Interviewer: The target is a MarR family transcriptional regulator from Actinomycetes, with this sequence: MSGTPGDDARPAWRVHDLSASDPDGELSGSADLDGATEREIDELMAALVALREAETELSDASRRYMDLGTTDMRALHFLIAAAHKGEIATPGALGQHLGISSGSTTKLLDRLVRAGHVSRAPHPEDRRAVTILVTPSTRSAAMESIGRQHAGRVRAAVRLTSAERHVATRFLQDMAQEISPAGQDWAGRPRPTSGPQDAEGDADAR

The starting minibinder is: PRPDFANLSDAEKLAIYDEATRRFGPDSPYVRMFRMARDAGDDEGRRNAAVALYYQLYDPFFQ

This is the structural model for those sequences.
């Protein structure tokens, strides 16, 4: 019965609510849980969702702070990964990775060079090619979102007792195992072929 | 903590280059890029190559 518009300010359904997602308690065994225990588990699941949302929000804010589009950040991550592996990153390899034309790749690189994010250097083995290097300041800034998340997690962990960290570690490891693809009956199935595969989905050719 | 990459000394760059040469070989791509920048007198290129070598050697995410 919804007699007032404001009564449904909350979502009508939440995936972490045991009553909504497992009403008979068969998946979780929650049929035997008392209400206080069920509420505690629901709060824990909601906290996991809130953490994931906070991580996404920080990543989005970092992109806005650097004044970079999603494609620009994908480019920087590709270049950083190549350098870490000791592999030469050329404009051609970058364009292929991003799924954009050579003209669009050149415009992207010119923008990143002008902004001080990358530089061009001679290719050590092919005089007709150039190597793209990420500048030191941009390497640090591009990793800032990852570094801020890590630092924040460490600060939270330091506030726990040793016993509490042990319990949290066990809980997170248990959950990771329970949801692992190796433990899922669908994990060995072929992906549906109704759309582009992962490489084409990452290759933003348009 | 990592070095101050904006103000790497010549000694620091050489130390990074020497260690990378020892670990990856004198003909590895980024070692060669450092040497090419040094021979051309390209101080910014030499610094950028030294930073790339540092991350290849030490990956500060895991330190």
């Amino acid at each position: 019965m919804s007699g007032t518009p404001g009564d449904d300010a909350r979502p009508a359904w939440r995936v972490h609510d045991l009553s909504a997602s497992d009403p008979d308690g068969e998946l979780s065994g929650s049929a035997d849980l008392d209400g206080a225990t069920e509420r505690e588990i629901d709060e824990l699941m909601a906290a996991l969702v809130a953490l994931r949302e906070a991580e996404t929000e920080l990543s989005d804010a970092s992109r806005r702070y650097m004044d970079l589009g999603t494609t620009d950040m994908r480019a920087l991550h590709f270049l950083i990964a190549a350098a870490h592996k000791g592999e030469i990153a050329t404009p051609g390899a970058l364009g292929q990775h991003l799924g954009i034309s050579s003209g669009s790749t050149t415009k992207l690189l010119d923008r990143l060079v002008r902004a001080g994010h990358v530089s061009r250097a001679p290719h050590p083995e092919d005089r007709r090619a150039v190597t793209i290097l990420v500048t030191p300041s941009t390497r640090s800034a591009a990793m800032e979102s990852i570094g801020r998340q890590h630092a924040g997690r460490v600060r939270a962990a330091v506030r726990l007792t040793s016993a509490e960290r042990h319990v949290a570690t066990r809980f997170l490891q248990d959950m990771a195992q329970e949801i692992s693809p190796a433990g899922q009956d669908w994990a060995g199935r072929p992906r549906p072929t109704s759309g582009p595969q992962d490489a084409e989905g990452d290759a933003d050719a348009r | 903590p990592r070095p101050d990459f904006a103000n790497l000394s010549d000694a620091e760059k050489l130390a990074i280059y020497d260690e990378a040469t020892r670990r990856f070989g004198p003909d590895s791509p980024y070692v060669r890029m450092f040497r090419m920048a040094r021979d051309a007198g390209d101080d910014e290129g030499r610094r950028n190559a030294a930073v790339a070598l540092y991350y290849q050697l030490y990956d500060p995410f895991f330190q």

Every structure and binding outcome here is predicted from models of the binder with its target, rather than measured.

What happens when the binder takes Q to F at position 56?

Designer: Q56, in helix 3, only grazes target A83, H84, K85 and G86. The swap is predicted to be damaging, so the starting design remains the current lead. The mutant has no reliably modelled placement, so I can only infer that a hydrophobic ring suits this fairly polar patch poorly.

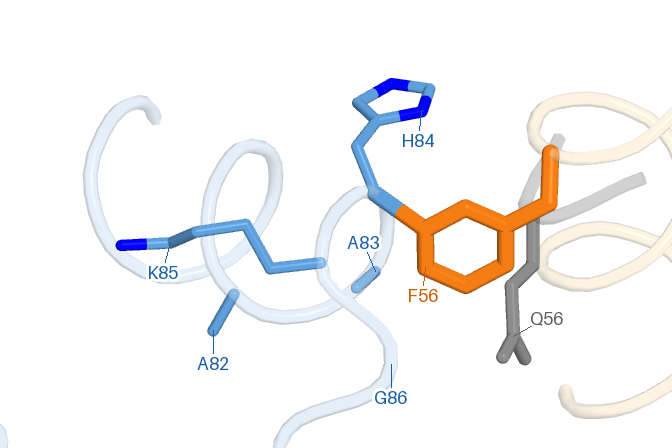
Q to F at position 56 is shown with the old side chain in gray, the new one in orange and target A82 through G86 in blue. These views use one predicted model apiece and draw its polar contacts as dashes; the discussion ignores those that don't recur across predictions.

Interviewer: And Q to M at position 56?

Designer: This replaces the same light contact with target A83 through G86. The modelled interaction gets weaker, and Q56 stays. The binding arrangement is again uncertain, but methionine is flexible, so lost polarity may matter more than shape.

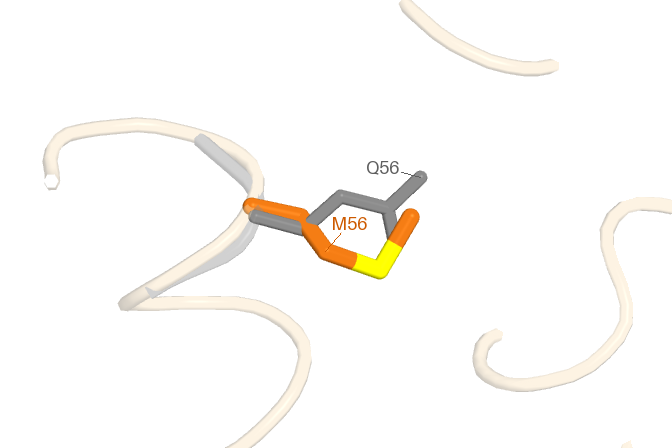
Q to M at position 56 is shown with the old binder laid onto the new pose and no target residue near enough to draw.

Interviewer: What about M to I at position 33?

Designer: M33, in helix 2, rests against target P124, T131 and L133. The modelled interface improves, and this mutant becomes the current lead. I33 keeps those partners and adds target I88. Elsewhere, binder M36 meets target P122, binder N48 meets target L133, and binder Q56 hydrogen-bonds to the backbone of target A83. A branched, less flexible side chain probably fits this largely hydrophobic patch more snugly.

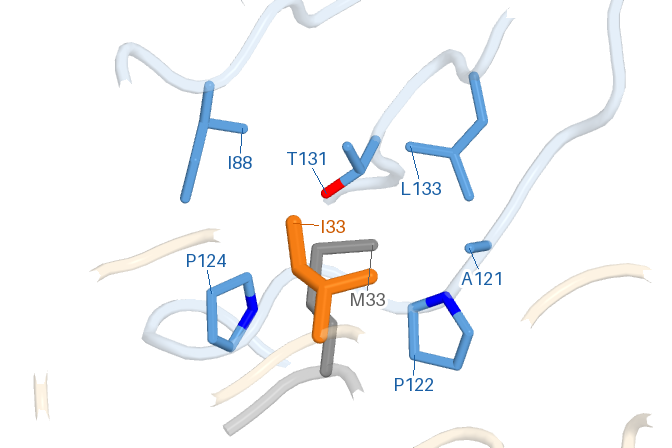
M to I at position 33 is shown with target I88, P124, T131 and L133.

Interviewer: How does S to A at position 28 fare?

Designer: S28 lies in a binder loop without lasting target contact. The predicted effect is neutral, and serine stays. A28 finds no partner either. The backbone of binder F62 loses a hydrogen bond to target H84, apparently at little cost.

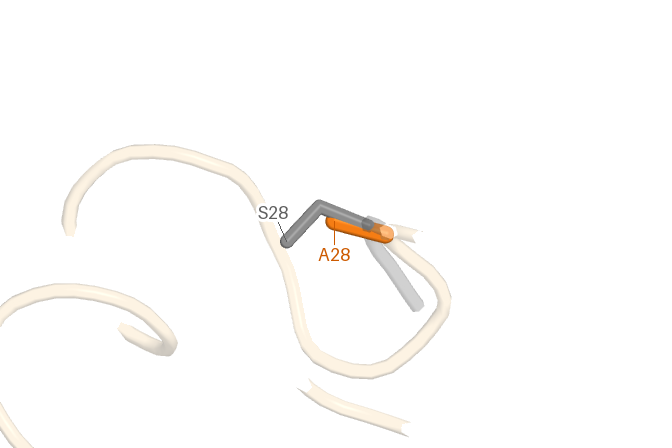
S to A at position 28 is shown with no target residue within drawing range.

Interviewer: What does R to P at position 2 do?

Designer: R2, in a loop near the binder's N terminus, just brushes target M143. Proline is predicted to be tolerated, but brings no gain and is not kept. It makes no persistent contact. Binder F61 picks up target M143, while binder Q56 loses its hydrogen bond to target A83 and its packing against H84. These shifts may be minor or may cancel.

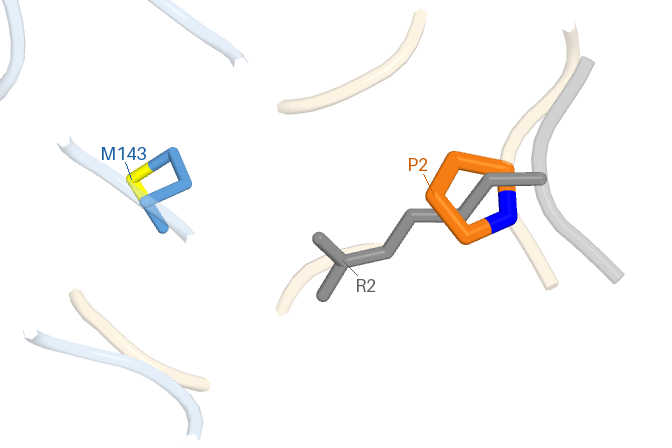
R to P at position 2 is shown with target M143.

Interviewer: And Y to E at position 55?

Designer: Y55, in helix 3, lies against target R139 and M143. The modelled interaction is about as strong after the swap, so the current lead keeps tyrosine. E55 still touches R139 and forms a salt bridge with it, but loses M143. The charge pairing plausibly compensates for the ring's lost packing.

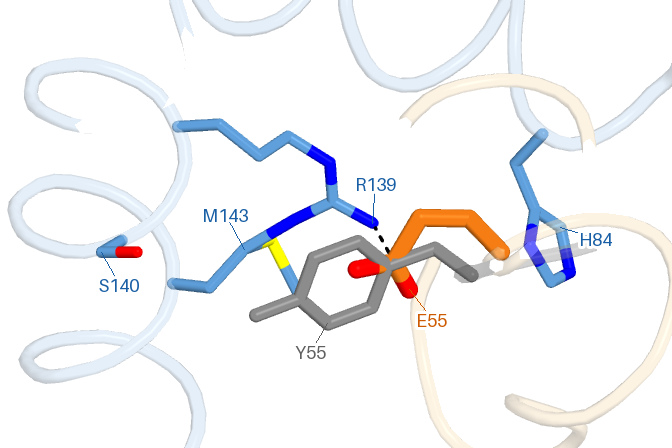
Y to E at position 55 is shown with target H84, R139, S140 and M143.

Interviewer: What comes of Y to R at position 30?

Designer: Y30, in helix 2, nestles among target A83, G86, E87, I88 and L133, and hydrogen-bonds to the backbone of E87. The swap is predicted to destabilize the complex greatly and is dropped. No dependable binding geometry emerges. A flexible, charged chain probably cannot reproduce the ring's broad packing and well-placed hydrogen bond.

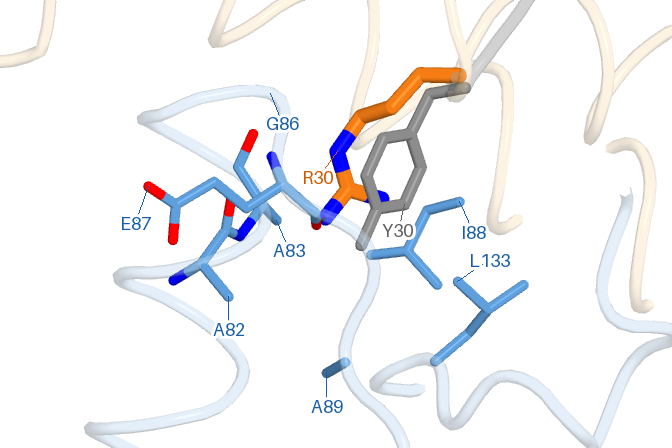
Y to R at position 30 is shown with target A83, G86, E87, I88 and L133.

Interviewer: How about G to N at position 45?

Designer: G45, in helix 3, has no side chain and scarcely reaches target L133. The predicted effect is strongly positive, and N45 joins I33 in the current lead. The asparagine hydrogen-bonds to target S119 and the backbone of R120, and presses against A121 and L133, although binder Q56 loses its bond to target A83. The short amide likely fills a gap while satisfying polar groups on the target's strand.

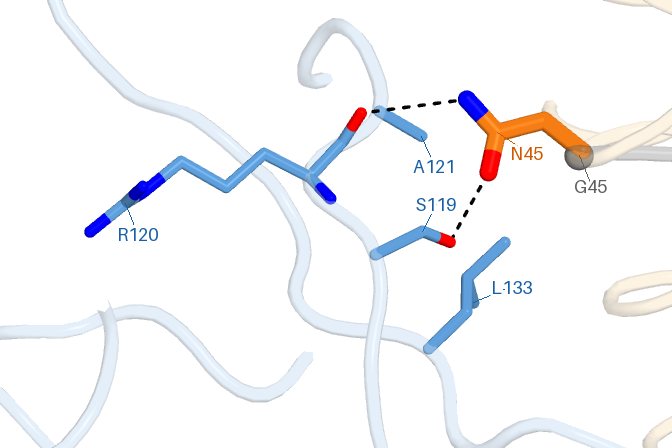
G to N at position 45 is shown with target S119, R120, A121 and L133.

Interviewer: What happens with I to F at position 33?

Designer: In the current lead, I33 contacts target P124 and T131. The modelled interface deteriorates sharply, so isoleucine stays. The mutant cannot be placed with confidence. My inference is that the site accepts aliphatic chains but lacks room for a rigid aromatic ring.

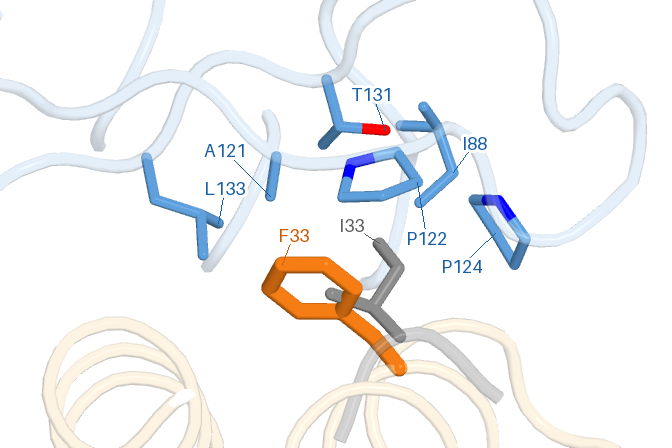
I to F at position 33 is shown with target I88, P124, T131 and L133.

Interviewer: And R to K at position 32?

Designer: R32, in helix 2, leans on target P124, hydrogen-bonds to its backbone and forms a salt bridge with target E125. Lysine is predicted to be tolerated without benefit, and arginine remains. K32 preserves the packing and salt bridge but not the hydrogen bond, suggesting that a long, positively charged chain does most of the job.

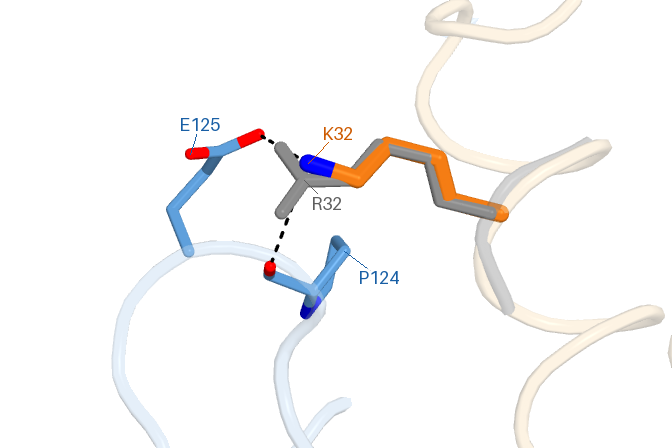
R to K at position 32 is shown with target P124 and E125.

Interviewer: What does F to S at position 61 do?

Designer: F61, in the binder's C-terminal loop, sits against target M143. Predicted stability hardly changes, and the swap is not carried forward. S61 only skims target H84, while binder Q56 regains its hydrogen bond to the backbone of target A83. Either the ring contributes little or that bond offsets its removal.

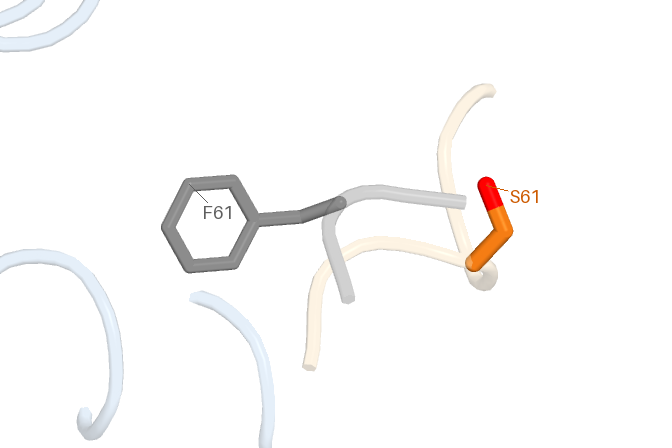
F to S at position 61 is shown with the old binder laid onto the new pose and no target residue close enough to include.

Interviewer: How does Q to R at position 56 turn out?

Designer: Q56 still makes only glancing contact with target A83 through G86. The modelled interaction holds steady, so glutamine stays. R56 settles against target H84 and G86, and binder Y55 gains contact with target M143. Beside phenylalanine and methionine, this suggests a preference for polar side chains, though those swaps come from the starting design and the comparison is imperfect.

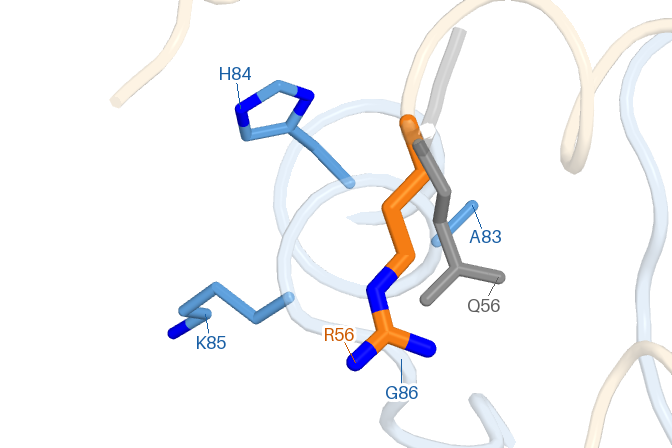
Q to R at position 56 is shown with target A83, H84, K85 and G86.

Interviewer: What about I to L at position 33?

Designer: I33 rests on target P124 and T131. The predicted effect is neutral, leaving the current lead unchanged. L33 touches both and also target I88, and binder Q56 recovers its bond to the backbone of target A83. Either branched isomer seems to fit, and extra contacts do not necessarily strengthen predicted binding.

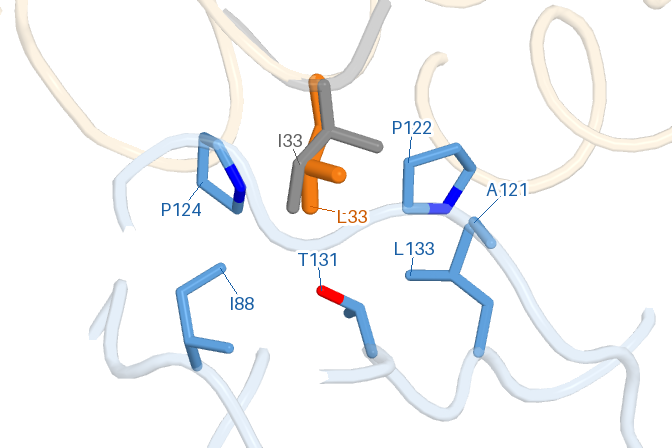
I to L at position 33 is shown with target I88, P124, T131 and L133.

Interviewer: And F to H at position 61?

Designer: The ring being replaced lies against target M143. Histidine is predicted to be tolerated, with no advantage, so F61 stays. H61 has no consistent target partner. Together with the serine mutant, this suggests that the position carries little of the interface.

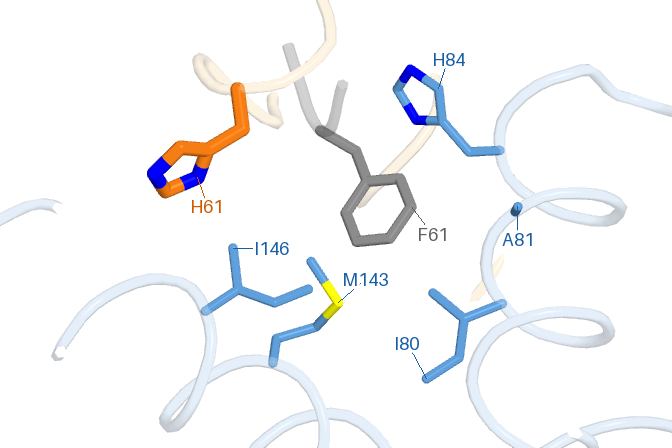
F to H at position 61 is shown with target I80, A81, H84, M143 and I146.

Interviewer: What comes of A to E at position 6?

Designer: A6, in the binder's N-terminal loop, has no regular contact with the target. The swap is predicted to be advantageous, and E6 enters the current lead. It packs against target P136 and S137, while binder F61 gains contact with target G147. The longer side chain probably extends the interface. Its negative charge may also suit the start of that target helix, though no salt bridge appears.

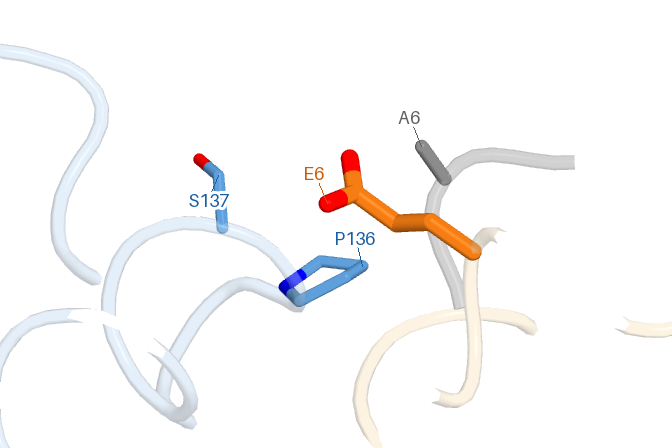
A to E at position 6 is shown with target P136 and S137.

Interviewer: How does Y to K at position 30 fare?

Designer: Y30 now contacts target A83, G86, E87 and L133, retaining its hydrogen bond to the E87 backbone. The predicted effect is strongly negative, and tyrosine stays. The models offer no trustworthy placement for this mutant. As with arginine, the likely problem is putting a flexible, charged chain where a broad ring fits.

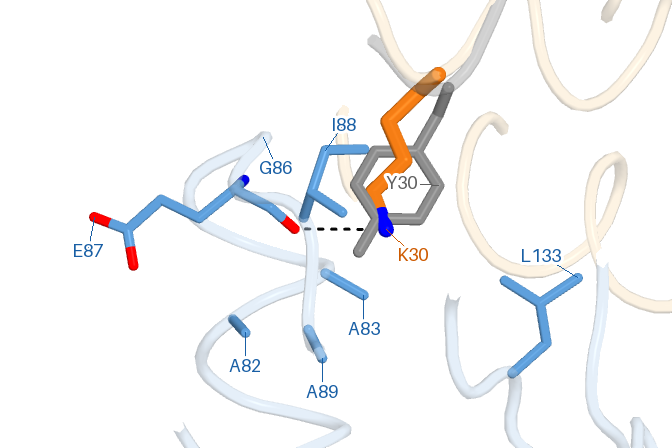
Y to K at position 30 is shown with target A83, G86, E87, I88 and L133.

Interviewer: Which design ranks best overall?

Designer: It combines M to I at position 33, G to N at position 45 and A to E at position 6, and its modelled interaction is far stronger than the starting design's.

Its sequence is: PRPDFENLSDAEKLAIYDEATRRFGPDSPYVRIFRMARDAGDDENRRNAAVALYYQLYDPFFQ

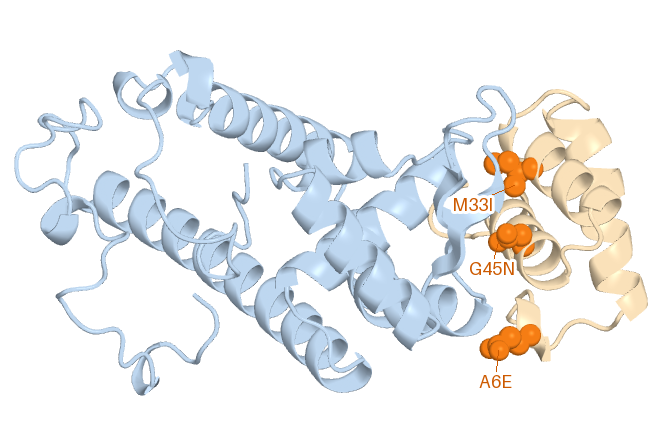
The whole final complex is shown with the target in pale blue, the binder in pale orange and the side chains that differ from the start as orange spheres.

Interviewer: What does this target want from a binder?

Designer: On binder helix 2, the predictions favor tyrosine at position 30, against the target loop around E87, and isoleucine or leucine at 33, against target P124 and T131. Either arginine or lysine at 32 can pair with target E125. On helix 3, they strongly favor asparagine over glycine at 45, where it bonds to target S119 and the R120 backbone. Glutamate at binder position 6 adds a predicted gain beside target P136 and S137.

Binder N48 also bonds to target S119, and binder D59 forms a salt bridge with target R139, but no swap tests their importance. Binder position 55 accepts tyrosine or glutamate against R139, and positions 2, 28 and 61 tolerate the swaps tried.

The predictions favor keeping binder position 56 polar, avoiding phenylalanine and methionine there. Above all, they argue against arginine or lysine at 30 and a bulky phenylalanine ring at 33.